How does a small protein grip a surface where greasy side chains lie among charged ones, mostly on loops? That is the problem at this site on a poly [ADP-ribose] polymerase from Rotaria sp. Silwood1. Covering nonpolar groups is generally favorable, but polar groups that lose their water need new partners. Every structure and binding effect described here is computed, and none is measured.

The target sequence is: MSQLHVLDQQTDEFRNVASYFTDNRCQIIRVERIENEMWHNIYKKEKKTIDERLYSNSTDRVLFHGCLRPASEEILQRGFDKRIIGIHGTDYGDGFYFSTDPMRSHMYALPDLSRWGERTMLVCHVITGKTCHAHSMIEPHGIQYDSVTDGSEIYVVSSNRQIIPNYRVTYKYIS

The starting design, a 66-residue minibinder, is: MELFVFTDGIQAAIELEKGKAYVVLNPATGKVFVVYEEVLPSELTEEEKRLVEEGKRVVREEFAAQ

The predicted pose of the binder on its target:
């Protein structure tokens, strides 16, 4: 269902993805493009619905999800599912947690000890839509919100239709 | 439980009935958090919850010994 394509390091596509990792301690080992026509169609339909409700075409953004390598394998097979993805506390409610900066998600990209300490980061498009700030509470207030944020660094969405993983980045963190 | 020490993290790996828990301390901030694999925090038994709390103590003690 999902197809993986390992990017050539000499391509602009590779360089564009690698450029998200601005910390020079990150050594990019491999970038895999994730292709899934069904997920693309589901995401596009959900984006159209949210775009129309909000009278906007700027309802999604590129966000990052650091995870264990086995979790990334489950995501590649089944998509995002709360049972498969570790829940890193619930400071901003139940849902799928993403960051605006790979280094913010890096702490969740635990090293894979069976693979030389390699770390995994998913690069996703996420429909954040209308966002509720989670300053002191995380719940709808009778208004339809599509995501919750801490104001600058973290976004949480509750539906896998709001997420499309585009790349899996394998990297090492060299201290 | 098994303890691993990295420059960017101290982690205790805990085997659970349905999956695993990784208790992680970030040495840059001193903050502790838990990552779960194939299990939800709501699915833990009381004994497993105690193991996770013990893991938090273990990573904090390792950090303090650094």
């Amino acid at each position: 269902m999902s197809q993986l394509h390992v990017l050539d390091q000499q391509t602009d596509e590779f360089r564009n993805v690698a450029s998200y990792f601005t910390d020079n301690r990150c050594q990019i080992i491999r970038v895999e493009r994730i292709e899934n026509e069904m997920w693309h169609n589901i995401y596009k339909k959900e984006k159209k619905t949210i775009d129309e409700r909000l009278y906007s075409n700027s309802t999604d953004r590129v966000l990052f999800h650091g995870c264990l390598r086995p979790a990334s394998e489950e995501i590649l097979q089944r998509g995002f599912d709360k049972r498969i993805i570790g829940i890193h506390g619930t400071d901003y409610g139940d849902g799928f947690y993403f960051s605006t900066d790979p280094m913010r998600s890096h702490m969740y990209a635990l090293p894979d000890l069976s693979r030389w300490g390699e770390r995994t980061m998913l690069v996703c498009h996420v429909i954040t839509g209308k966002t509720c700030h989670a300053h002191s509470m995380i719940e709808p207030h009778g208004i339809q919100y599509d995501s919750v944020t801490d104001g600058s660094e973290i976004y949480v969405v509750s539906s896998n239709r709001q997420i499309i993983p585009n790349y899996r980045v394998t990297y090492k963190y060299i201290s | 439980m098994e303890l691993f020490v990295f420059t960017d993290g101290i982690q205790a790996a805990i085997e659970l009935e349905k999956g695993k828990a990784y208790v992680v301390l970030n040495p840059a901030t001193g903050k502790v958090f838990v990552v779960y694999e194939e299990v939800l925090p709501s699915e833990l038994t009381e004994e497993e919850k105690r193991l996770v709390e013990e893991g938090k103590r273990v990573v904090r003690e390792e950090f303090a010994a650094q």

Each round makes substitutions in the current lead, the best design so far, and is compared with it.

What do T7P and G9M do together? The binder's Thr7, in a loop, touches and hydrogen-bonds to the target's Ser175, while Gly9, in the second strand, has no lasting contact. Predicted affinity rises, and both substitutions are carried forward. Pro7 stays against Ser175 without the hydrogen bond, and Met9 reaches the target's Met107, Leu110 and Pro111. Covering this nonpolar patch probably helps, though the two substitutions cannot be credited separately.

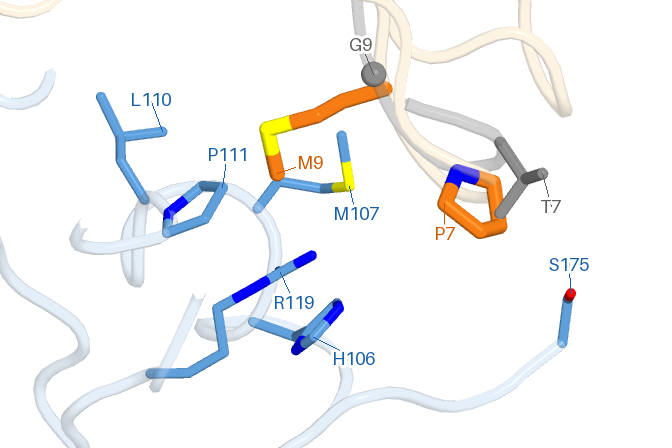
G9M and T7P near target Met107, Leu110, Pro111 and Ser175, with old side chains gray, new ones orange and target residues blue. These views use one predicted model apiece and draw its polar contacts as dashes; some don't hold up in repeat predictions, and the text doesn't count them.

How does E37Y fare? Glu37, in the binder's fourth strand, only grazes target Leu68 and Pro70. The substitution is predicted to be beneficial and joins the lead. Tyr37 rests against Leu68, Pro70, Ala71 and Ile84 of the target, a nonpolar group that likely suits an aromatic ring better than a carboxylate.

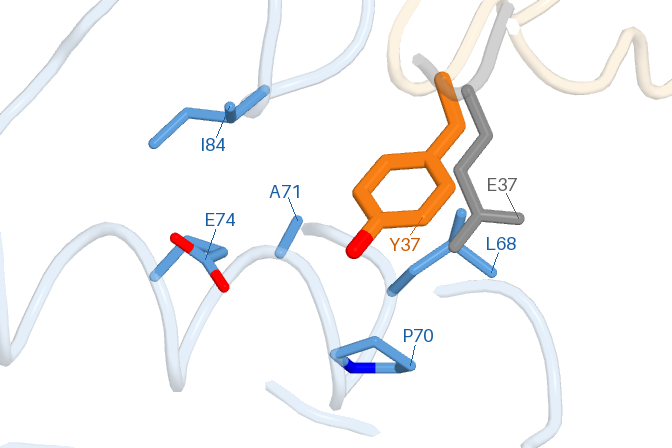
E37Y with target Leu68, Pro70, Ala71, Glu74 and Ile84.

What follows from D8S, F33M and L40V? The binder's loop residue Asp8 hydrogen-bonds to target His106, forms a salt bridge with Arg119 and touches Tyr173. Phe33, in the fourth strand, meets target Met107 and Tyr108, and Leu40, in the following loop, meets target Arg83. Predicted affinity falls sharply, so the lead stands. The variant cannot be placed reliably on the target. Losing the salt bridge is a plausible cause, but any of the three could contribute.

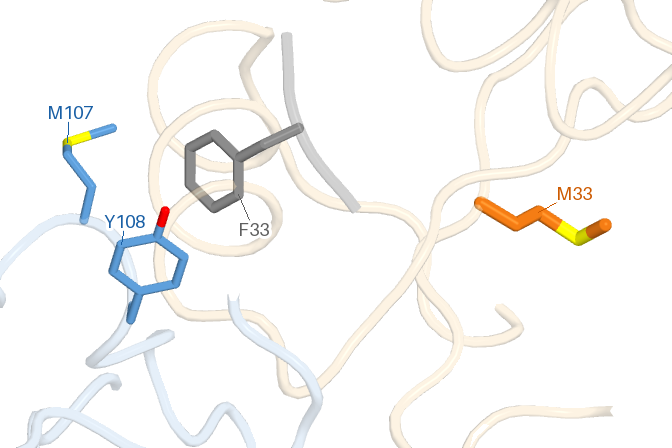
F33M overlaid on the lead's pose, beside target Met107 and Tyr108.

What about V35I, E38H and P41E? Val35, in the binder's fourth strand, contacts target Leu110. In the loop beyond, Glu38 hydrogen-bonds through its backbone to target Arg83, and Pro41 leans on target Ile87. The predicted effect is positive, making this the current lead. Ile35 adds contact with target Tyr108, and His38 keeps a backbone bond to Arg83 while touching and hydrogen-bonding to target Glu74. Glu41 merely skims target Gly89, and binder Val24 leaves Leu110. Fuller packing and a polar partner for Glu74 may together explain the gain.

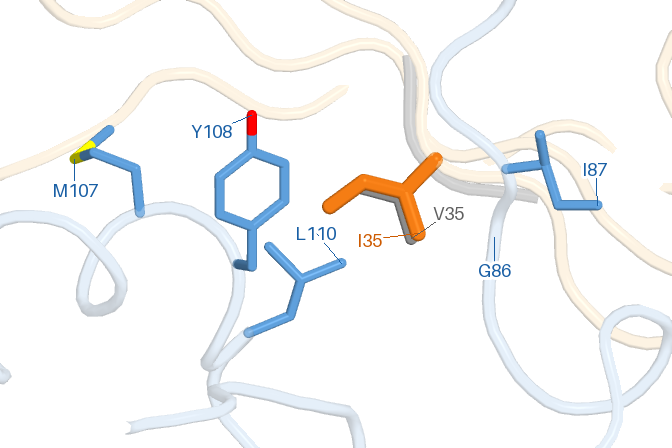
V35I near target Met107, Tyr108 and Leu110.

How does the interface respond to F6W and D8Y? Phe6, in the binder's first strand, covers target Pro111 and Leu113, while Asp8 engages target His106, Arg119 and Tyr173. Predicted affinity is much lower, and the pair is dropped. Trp6 keeps the same neighbors, but Tyr8 trades all of the aspartate's partners for target Ser175. The lost polar interactions seem the likelier cause, although tryptophan's bulk may also matter.

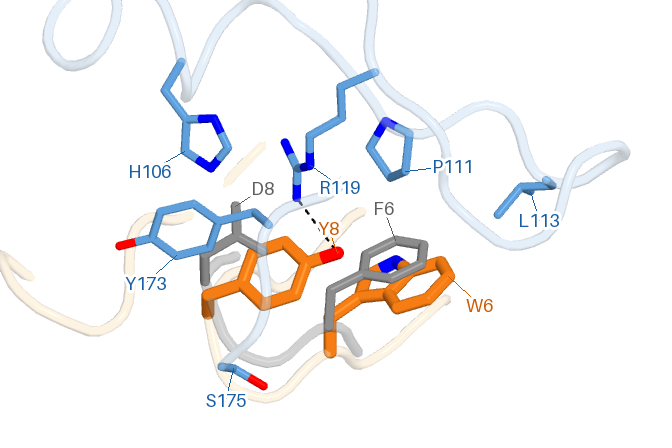
D8Y and F6W with target His106, Pro111, Leu113, Arg119, Tyr173 and Ser175.

What comes of F4M, P7Q and L40D? In the current lead, first-strand Phe4 touches target Leu113, Pro7 touches target Ser175, and Leu40 lies along target Lys82 and Arg83. The combination is predicted to be strongly deleterious and is set aside. No dependable bound arrangement emerges, so contacts cannot explain why. An acid beside two basic residues might look attractive, but leucine may be useful for covering their hydrocarbon stems.

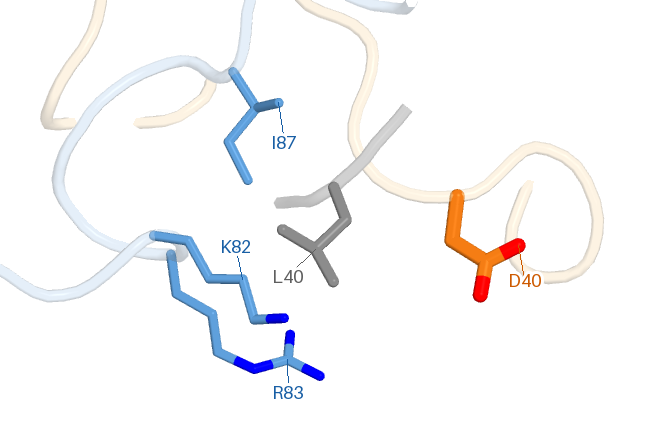
L40D superimposed on the lead's pose, with target Lys82, Arg83 and Ile87.

What is the effect of M9F with E41M? The binder's Met9 spans target Met107, Leu110 and Pro111, whereas Glu41 hardly reaches target Gly89. Predicted affinity falls steeply, and neither is kept. Phe9 loses Met107, Met41 finds no steady partner, and binder Tyr37 parts from target Ile84. A flexible methionine may fit this patch better than a rigid ring, though the change at position 41 could share the blame.

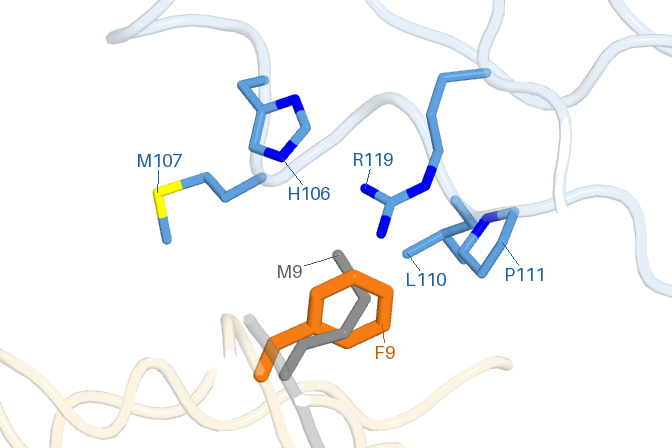
M9F beside target Met107, Leu110 and Pro111.

What does Y37S do alone? The binder's Tyr37 now contacts target Leu68, Pro70, Ala71, Glu74 and Ile84, with a hydrogen bond to Glu74. The predicted effect is negative, so tyrosine stays. Ser37 only brushes target Arg83 and Ile84, and binder His38 and Leu40 lose some packing too. Serine has a hydroxyl but apparently lacks the reach to fill this space.

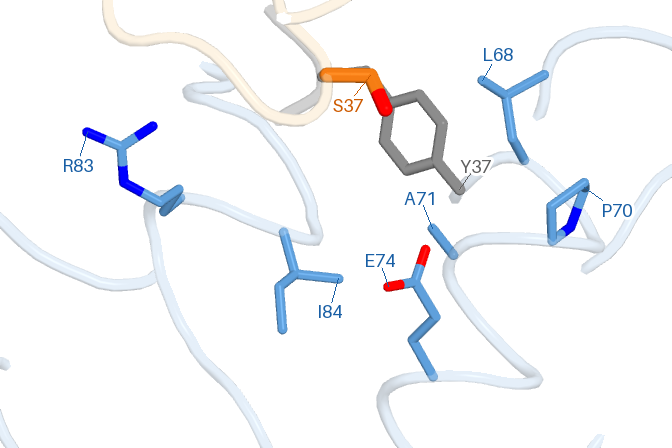
Y37S with target Leu68, Pro70, Ala71, Glu74, Arg83 and Ile84.

How does the charge reversal E47K play out? Glu47, in the binder's first helix, has no persistent contact with the target. The substitution is predicted to be neutral and is not adopted. Lys47 has no such contact either, which probably explains why its charge matters little.

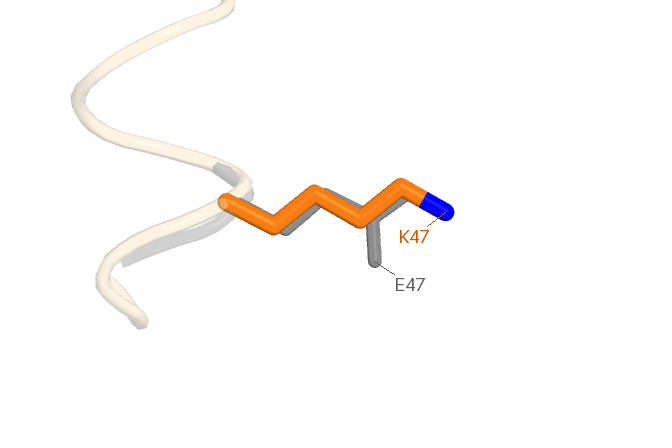
E47K, with no target residue near enough to draw.

What happens with F4S, Y37L and L40R? The binder's Phe4 meets target Leu113, Tyr37 sits between target Leu68, Glu74 and their neighbors, and Leu40 meets target Lys82 and Arg83. Predicted affinity is far lower, leaving the lead unchanged. Ser4 scarcely reaches Leu113, and Leu37 loses Glu74 and Ile84. Arg40 puts a positive charge near Arg83, which loses its backbone bond to binder His38 and its salt bridge to binder Glu43. Repulsion may unsettle this loop, on top of the lost packing.

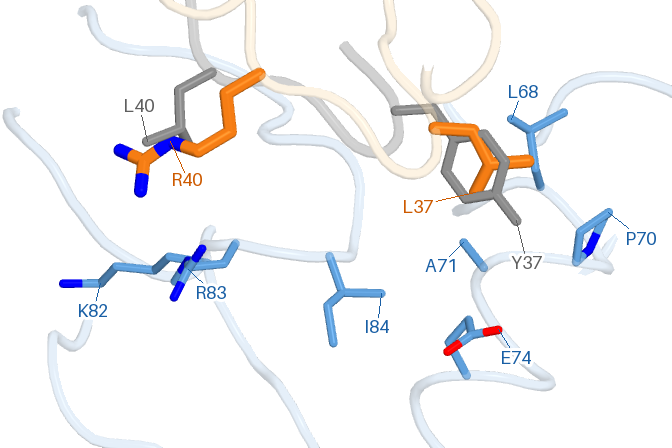
Y37L and L40R near target Leu68, Pro70, Glu74, Lys82 and Arg83.

And F4S combined with D8E and Y37S? Again the binder's Phe4 starts on target Leu113, Asp8 on target His106, Arg119 and Tyr173, and Tyr37 on the patch around target Pro70. The predicted effect is strongly negative, and the variant is discarded. Its position on the target is too uncertain to assign contacts. Glutamate keeps the charge and may be too long, but Y37S is already unfavorable alone, so the cost of D8E is unknown.

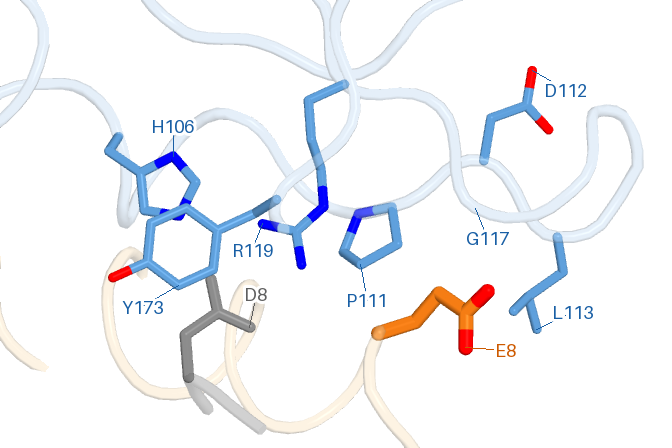
D8E mapped onto the lead's pose, near target His106, Arg119 and Tyr173.

What does F4I change? The ring of binder Phe4 rests on target Leu113 alone. Predicted affinity is about the same, and the lead retains phenylalanine. Ile4 makes only glancing contact with Leu113, while elsewhere binder Tyr36 and Glu41 pick up target His88. Either the ring contributes little or these new contacts offset its loss.

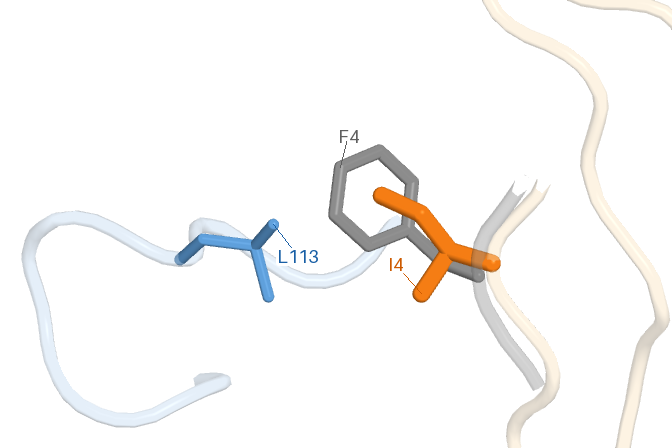
F4I next to target Leu113.

How do F4S, Q11I and Y37R combine? Binder Phe4 contacts target Leu113, second-strand Gln11 lightly touches target Leu110 and Pro111, and Tyr37 covers its nonpolar patch while bonding to target Glu74. Together they are predicted to be neutral, so the lead holds. Ser4 nearly loses Leu113, and Ile11 settles on Leu110 and Pro111 as binder Met9 leaves Pro111. Arg37 keeps Pro70 and Ala71, forms a salt bridge with Glu74 and hydrogen-bonds to the Ile84 backbone. Binder Val34 also gains a backbone bond to target His88. Gains and losses may cancel, and Phe4 appears dispensable in this setting.

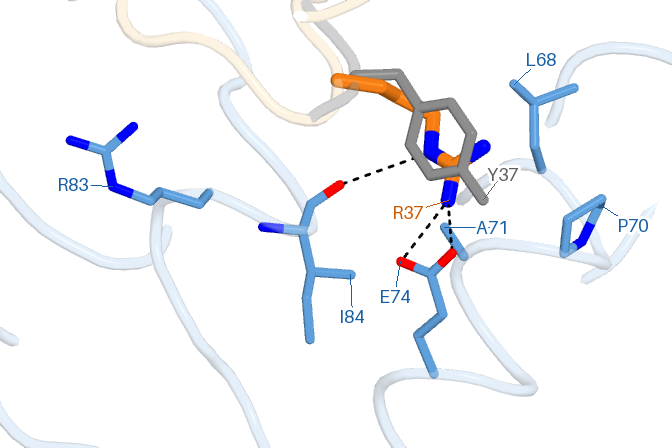
Y37R among target Leu68, Pro70, Ala71, Glu74, Arg83 and Ile84.

Where do P7D and N26K take the design? The binder's Pro7 touches target Ser175, and Asn26, in the third strand, touches target Met107. Predicted affinity falls a long way, and the pair is not kept. The contacts do not explain this, since both persist and Asp7 even adds a hydrogen bond to Ser175. Losing proline's stiffness or partly burying new charges might be responsible.

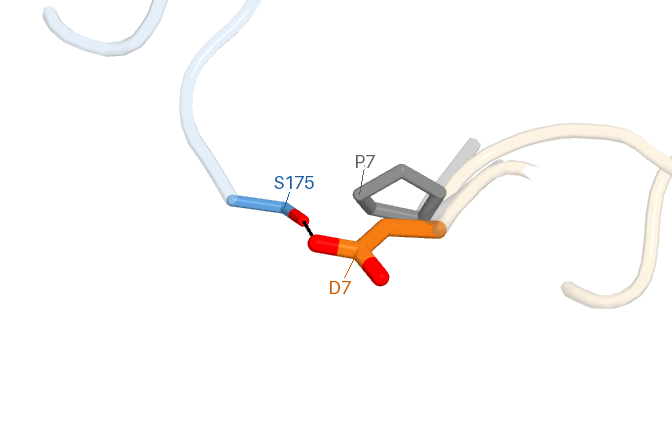
P7D beside target Ser175.

What results from F4P, L40S and L51Q? The binder's Phe4 rests on target Leu113 and Leu40 on target Lys82 and Arg83, while Leu51, in the binder's first helix, has no lasting target contact. The trio is predicted to be strongly deleterious, so the current lead remains. The variant has no reliably modelled position from which to read new contacts. Proline may disrupt the first strand, serine may be too small to cover Lys82 and Arg83, and glutamine may weaken the binder's own fold, but these effects cannot be separated.

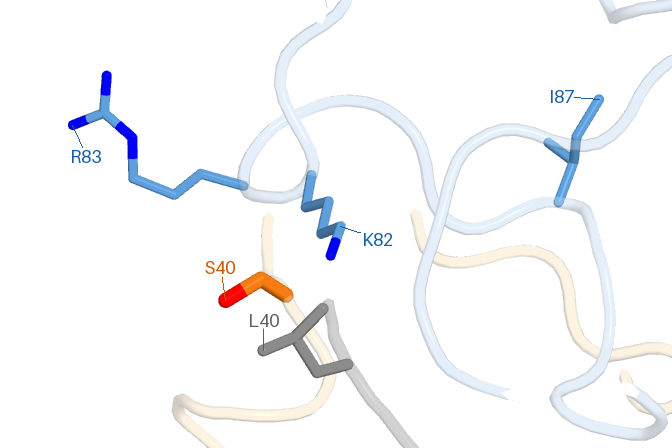
L40S laid over the lead's pose, near target Lys82, Arg83 and Ile87.

Which design is best overall? It carries T7P, G9M, V35I, E37Y, E38H and P41E. Its predicted affinity is much higher than that of the starting design, and its interface is modelled with confidence.

Its sequence is: MELFVFPDMIQAAIELEKGKAYVVLNPATGKVFVIYYHVLESELTEEEKRLVEEGKRVVREEFAAQ

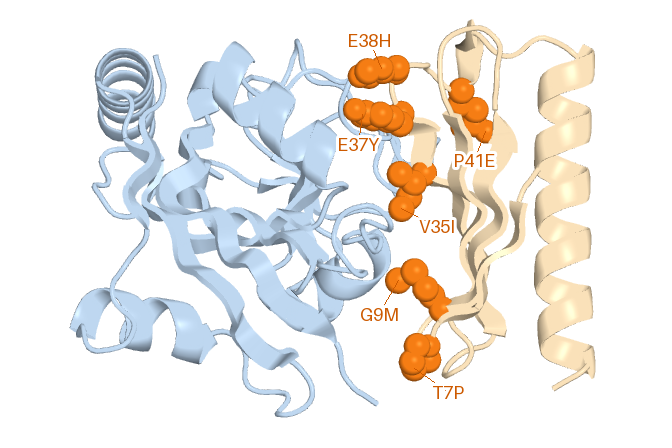
The whole final complex, with the target pale blue, the binder pale orange and side chains that differ from the start as orange spheres.

What, then, does this target want from a binder? The predictions favor nonpolar cover for target Met107, Tyr108, Leu110 and Pro111, supplied here by the binder's Phe6, Met9, Tyr22, Phe33 and Ile35. The clearest single preference is at binder position 37, where tyrosine outperforms glutamate and serine, probably because it covers the patch around target Pro70 and can reach Glu74. Arginine is tolerated there in one combination. Nearby, binder His38 offers Glu74 another polar partner, and backbone hydrogen bonds tie this stretch to target Gly86 and Arg83.

The predictions also favor keeping binder Asp8 facing target His106 and Arg119, and Leu40 along target Lys82 and Arg83. Every variant replacing either fares far worse, though always alongside other substitutions. Binder positions 4 and 47 look more forgiving. The choices to avoid are serine at 37 and, less certainly, a charged or smaller residue at 40, phenylalanine at 9, proline at 4, and glutamine or aspartate in place of Pro7.